User: What surface does this nanobody cover on its target, riboflavin kinase from Entamoeba?

Target sequence: MQTTIKGNVVKGFQRGRTIGYPTANINPTIELEQGVYYGQVKLMGKVYHAAISVGKNPTFCLKNIVVEVHIFEQFKDEFYGEEIEVKIMKFLRGMKKVNGIDELKKMISNDCNIIENEIIPNTPLINITDF

Starting nanobody: EVQLVESGGGLVQAGGSLRLSCAASGFTLGDFNVYWYRQAPGKEREWVAAITSDGITAYADSVKGRFTISRDNSKNTVYLQMNSLKPEDTAVYYCNVRLTIFGVELKPYWGQGTQVTVSS

Advisor: CDR3 lies between the target's helices around I19 and L104, reaches the strands bearing S53 and H70, and runs alongside K96 to V98. CDR1 and CDR2 cover the target's T18, T59 and F60. Numbering is sequential along each chain, with no antibody scheme. All structures and binding effects here are computed by a model, and none is measured in a laboratory.

User: What do the binder swaps T28I and L106I do?

Advisor: Computed binding stays about level. In CDR1, position 28 loses the target's T18. In CDR3, I106 trades the target's V98 for I101 and L104 while keeping G100. The starting sequence remains the working design.

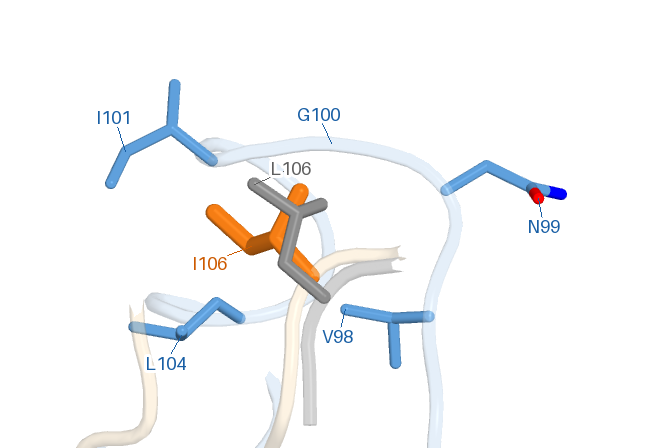
L106I near target V98, G100, I101 and L104, with the old side chain gray, the new one orange and target residues blue. Each close-up shows one of several predicted models, with close polar atoms joined by dashes; the discussion ignores those that don't recur across predictions.

User: What about L106V with K107Y?

Advisor: This mutant is computed to be roughly neutral and is not kept. V106 exchanges the target's V98 for L104. Y107 adds contact with the target's K97 and V98 and retains the backbone hydrogen bond to V98, which needs no particular side chain.

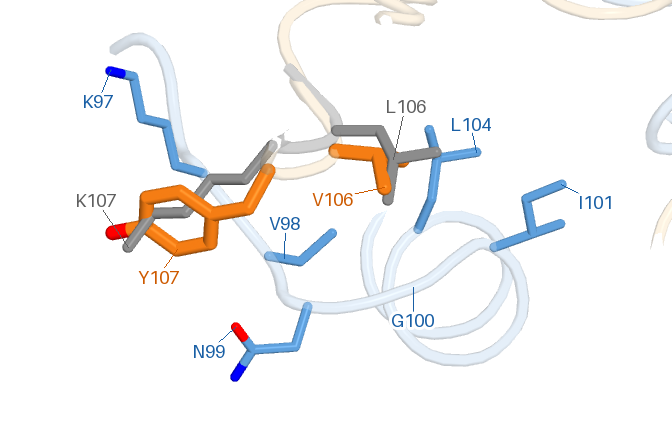
L106V and K107Y with target K97, V98, N99, G100 and L104.

User: And N33H with A58G?

Advisor: Computed binding hardly moves, so neither swap stays. H33 in CDR1 only grazes the target's T59, where asparagine makes a hydrogen bond, and glycine in CDR2 gives up alanine's contact with the target's F60. Both contacts seem dispensable in this design.

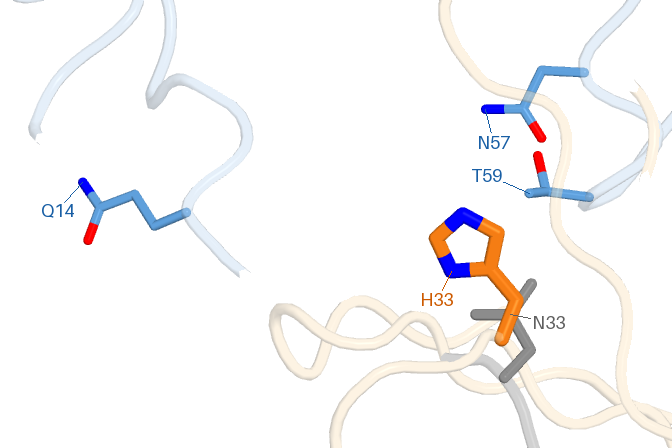
N33H beside target Q14, N57 and T59.

User: How does S53R with G103R fare?

Advisor: Computed binding is essentially unchanged. The binder's R53, in CDR2, just brushes the target's R15. R103 keeps glycine's backbone bonds to the target's R93 and K96, rests against G35, V36, G55 and M95, and hydrogen-bonds to S53 and the K56 backbone. Burying a charge may offset these additions. The working design stands.

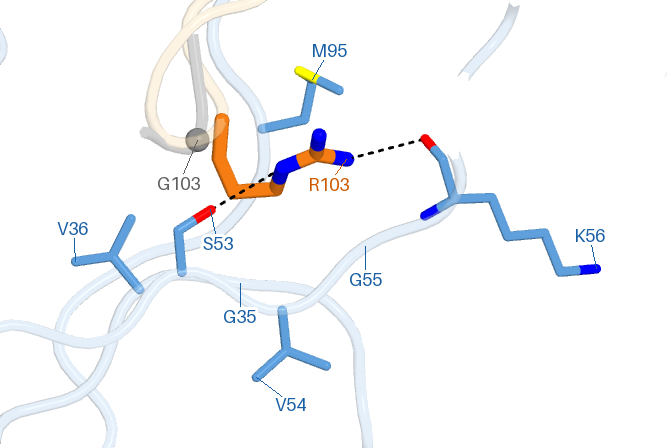
G103R among target V36, S53, G55, K56 and M95.

User: What happens with F102K and G103Q?

Advisor: The pair is computed to be unfavorable and is dropped. The model cannot place this mutant reliably, so its contacts are unknown. In the working design, F102 fills a pocket lined by the target's T23, V36, A51, I52, S53, E68, H70 and I108. Replacing that ring with charged lysine is a plausible cause, though glutamine may contribute.

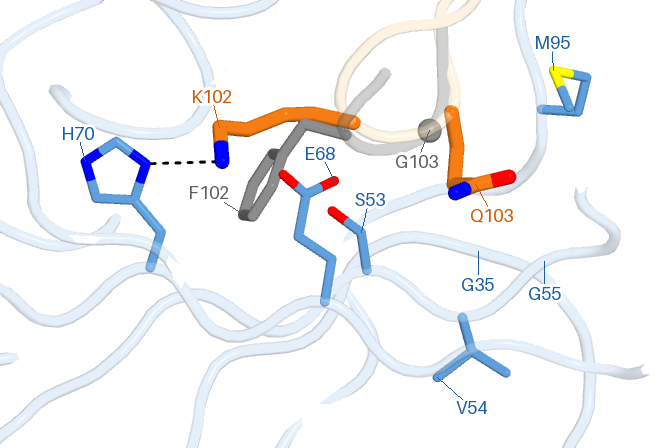
F102K and G103Q with target S53, E68, H70 and M95.

User: What about Y35Q and Y109R?

Advisor: Computed binding holds about steady, and the mutant is set aside. Neither tyrosine has a lasting target contact. Q35 now meets the target's T59 and R109 hydrogen-bonds to the N99 backbone, but the binder's D31 and F32 lose their contacts, perhaps cancelling any gain.

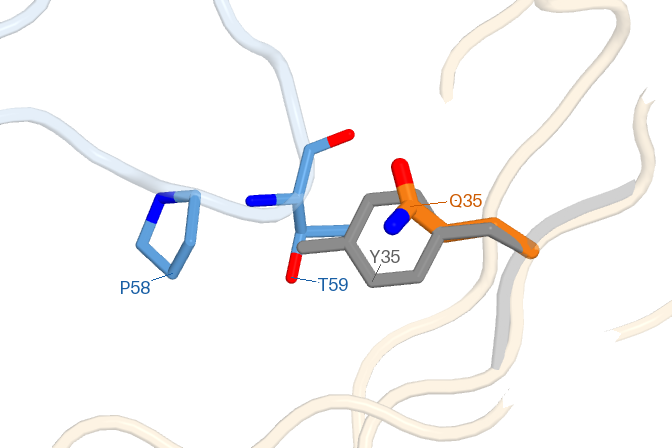
Y35Q near target P58 and T59, with the old binder laid onto the new pose.

User: And N33D alone?

Advisor: Computed binding goes up, and this becomes the working design. Both asparagine and aspartate hydrogen-bond to the target's T59, so that contact does not explain the gain. The new negative charge may suit the target's nearby R15.

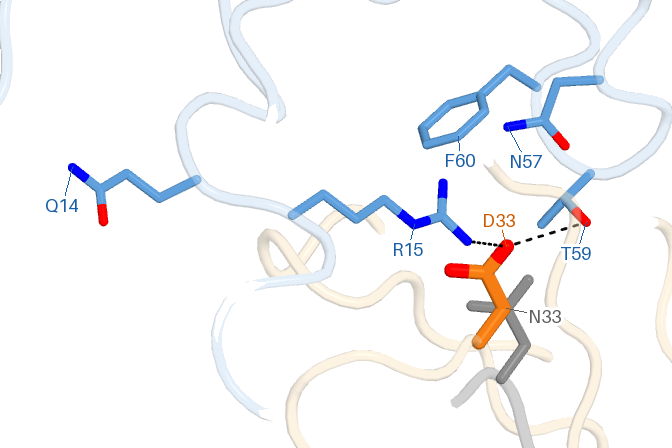
N33D with target R15, N57, T59 and F60.

User: What do D31E and F102P do?

Advisor: Computed binding goes down sharply, so both are discarded. No dependable pose emerges. Before the swaps, D31 hydrogen-bonds to the target's T18, and F102 makes backbone bonds to E68 and R93. Proline lacks a backbone NH and cannot fill the pocket as phenylalanine does, making it the likelier culprit, although the longer glutamate is not tested separately.

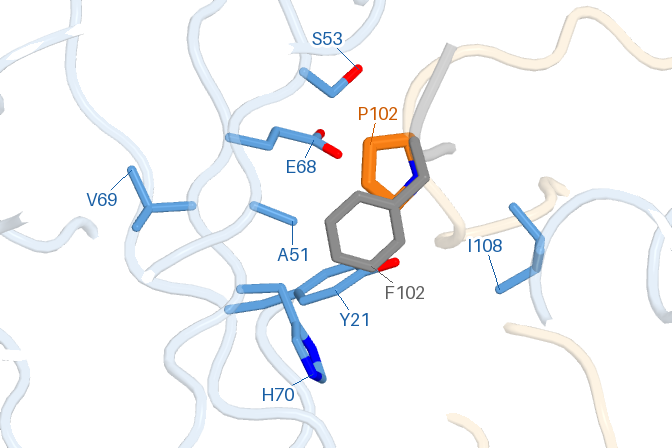
F102P with target A51, S53, E68, H70 and I108.

User: How about L106H with Y109E?

Advisor: This mutant is computed to be strongly unfavorable and is not kept. Its placement is also uncertain. In the working design, L106 lies against the target's G100 and Y109 skims N99. Such light contacts do not explain the drop, though a more polar side chain at 106 or a new charge at 109 might disturb CDR3.

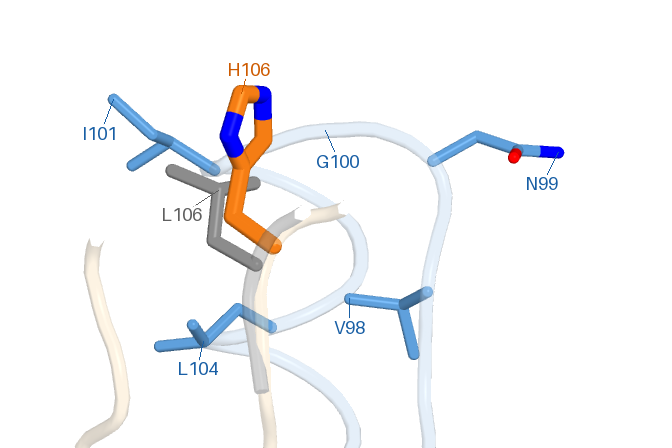
L106H beside target V98, N99, G100, I101 and L104.

User: What comes of D31I and E105I?

Advisor: Together they are computed to be favorable, and both enter the working design. I31 gives up aspartate's hydrogen bonds to the target's T18 and instead leans against R15 and T18. I105 keeps the backbone pairing with the target's K96 and V98 and the contact with K97, and adds M95. Isoleucine favors strand geometry and can cover the hydrocarbon parts of arginine and lysine, which may help, but the credit cannot be divided.

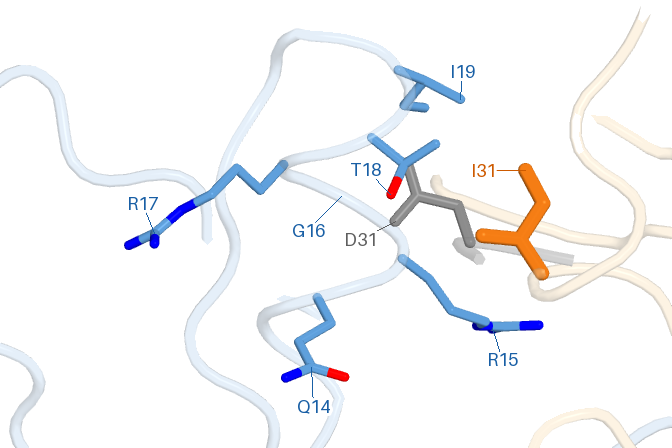
D31I with target R15, G16, T18 and I19.

User: And F102L by itself?

Advisor: Computed binding is about the same, and phenylalanine stays. Leucine loses the target's A51, I52 and S53 but still meets T23, E68, H70 and I108, with the backbone bonds to E68 and R93 intact. The pocket apparently accepts a smaller hydrophobic side chain without requiring a ring.

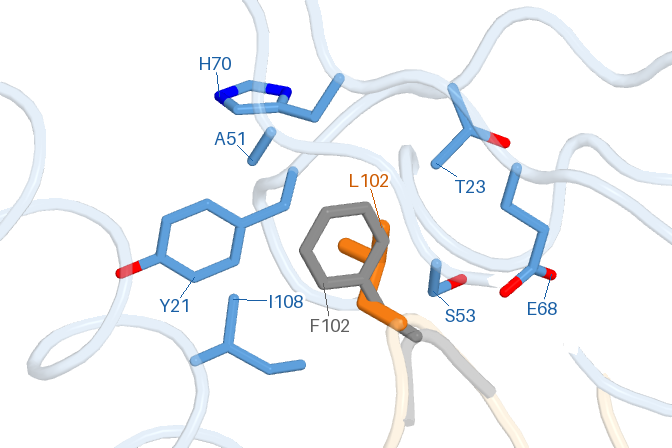
F102L among target T23, A51, S53, E68, H70 and I108.

User: What about I101F with L106M?

Advisor: Computed binding goes up, and the pair is carried forward. The binder's F101 keeps isoleucine's contacts with the target's R15, I19 and L104 and extends to G16, T23, E68 and I108. M106 retains the target's G100 but loses V98. Fuller packing by the ring is the likelier explanation, though the swaps come together.

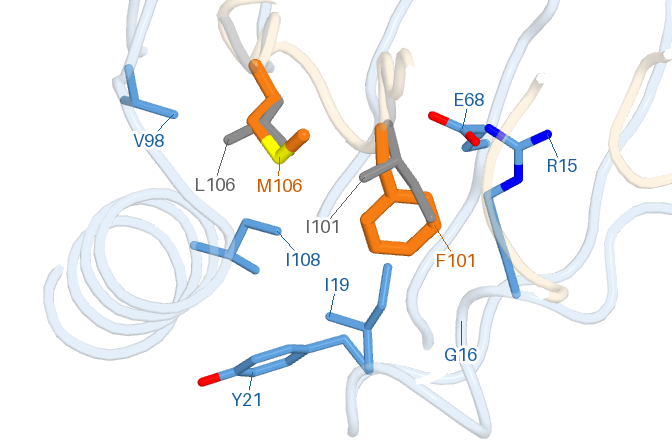
I101F and L106M with target R15, G16, I19, E68, V98 and I108.

User: How do L99G and I105L fare?

Advisor: Computed binding goes down steeply, and the working design is retained. Glycine removes L99's contacts with the target's R15 and L104 and may loosen CDR3. L105 preserves the backbone pairing and the contact with the target's K97 but loses M95. Either loss could matter.

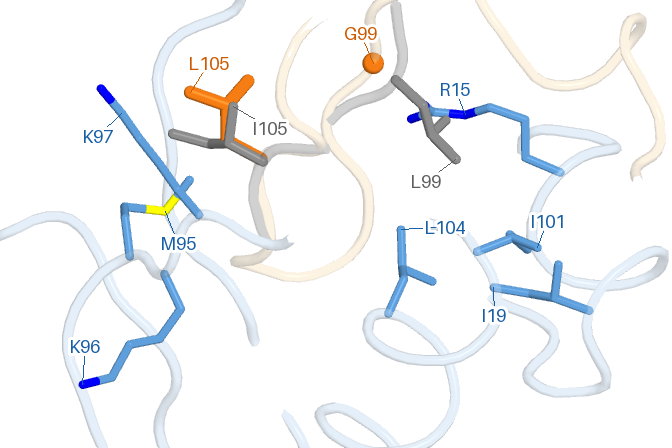
L99G and I105L with target R15, M95, K96, K97 and L104.

User: What do A58N and M106L do?

Advisor: The mutant is computed to be about neutral and is not adopted. N58 touches the target's F60 just as alanine does, and L106 regains V98 alongside G100. Leucine's return at no apparent cost supports the inference that F101 accounts for the gain from I101F with L106M.

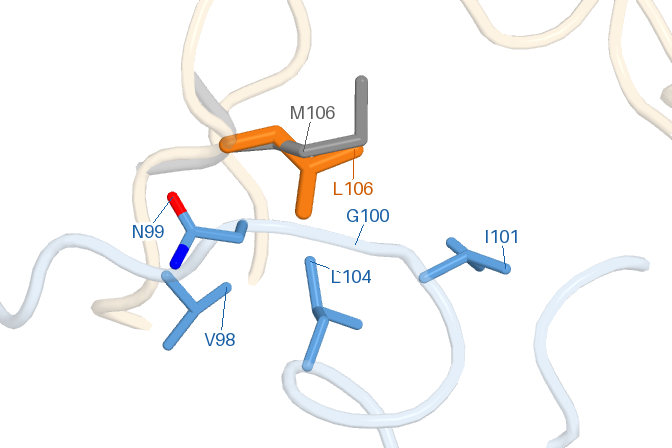
M106L near target V98, N99, G100 and L104.

User: And F32Y with A58N?

Advisor: This combination is computed to be favorable and becomes the working design. Y32 in CDR1 lightly touches the target's I101, where phenylalanine has no consistent contact by this stage. N58 stays against the target's F60, which the binder's I56 now also meets. These small changes explain little. A58N brings no gain alongside M106L, which hints at a role for tyrosine without isolating it.

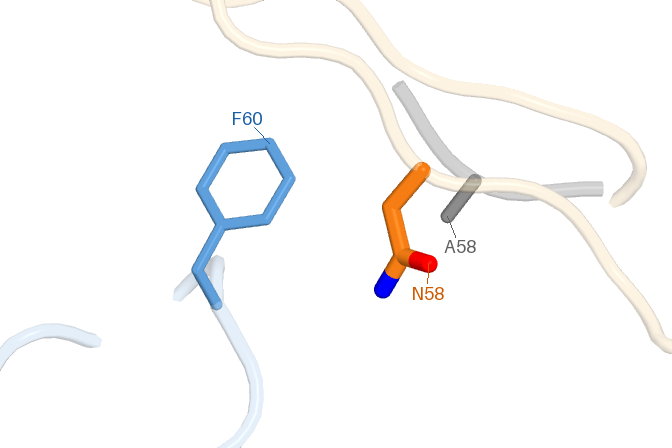
A58N beside target F60.

User: Which design comes out best overall?

Advisor: The one just reached, carrying D31I, F32Y, N33D, A58N, I101F, E105I and L106M. Its computed binding is far above that of the start, and the model is confident of its interface. Here the binder's D33 forms a salt bridge with the target's R15, consistent with the suggested role of its charge.

Final nanobody: EVQLVESGGGLVQAGGSLRLSCAASGFTLGIYDVYWYRQAPGKEREWVAAITSDGITNYADSVKGRFTISRDNSKNTVYLQMNSLKPEDTAVYYCNVRLTFFGVIMKPYWGQGTQVTVSS

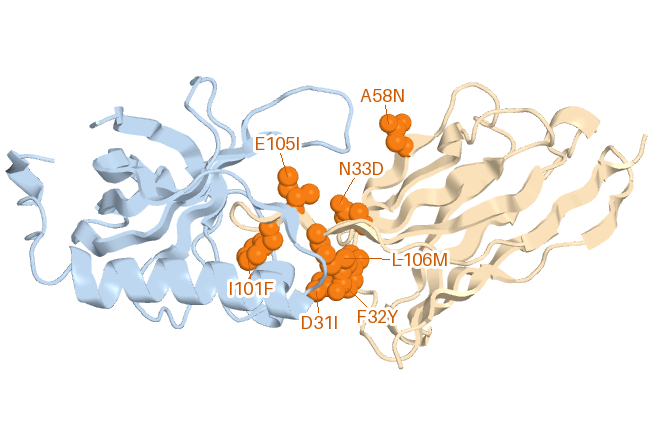
The final complex, with the target pale blue, the binder pale orange and side chains that differ from the start as orange spheres.

User: So what does this target want from a binder?

Advisor: The predictions favor a hydrophobic CDR3 held by backbone hydrogen bonds. Binder position 102 suits phenylalanine or leucine in the pocket by the target's H70 and I108. Position 101 suits phenylalanine between the target's I19 and L104, with the binder's L99 and V104 also covering that leucine. The backbone at 103, 105 and 107 pairs with the target's K96 and V98, and the best design has isoleucine at 105 against M95 and K97. Position 106 tolerates several nonpolar side chains.

Around the target's R15, the predictions favor aspartate at binder position 33, with isoleucine at 31 as part of a favorable pair. The binder's T52, I56 and N58 cover the target's F60.

Lysine or proline at 102, glycine at 99, histidine at 106 and glutamate at 109 are the main things to avoid, although each appears only in an unfavorable pair. Extra contacts alone, as with arginine at 103, do not ensure better computed binding.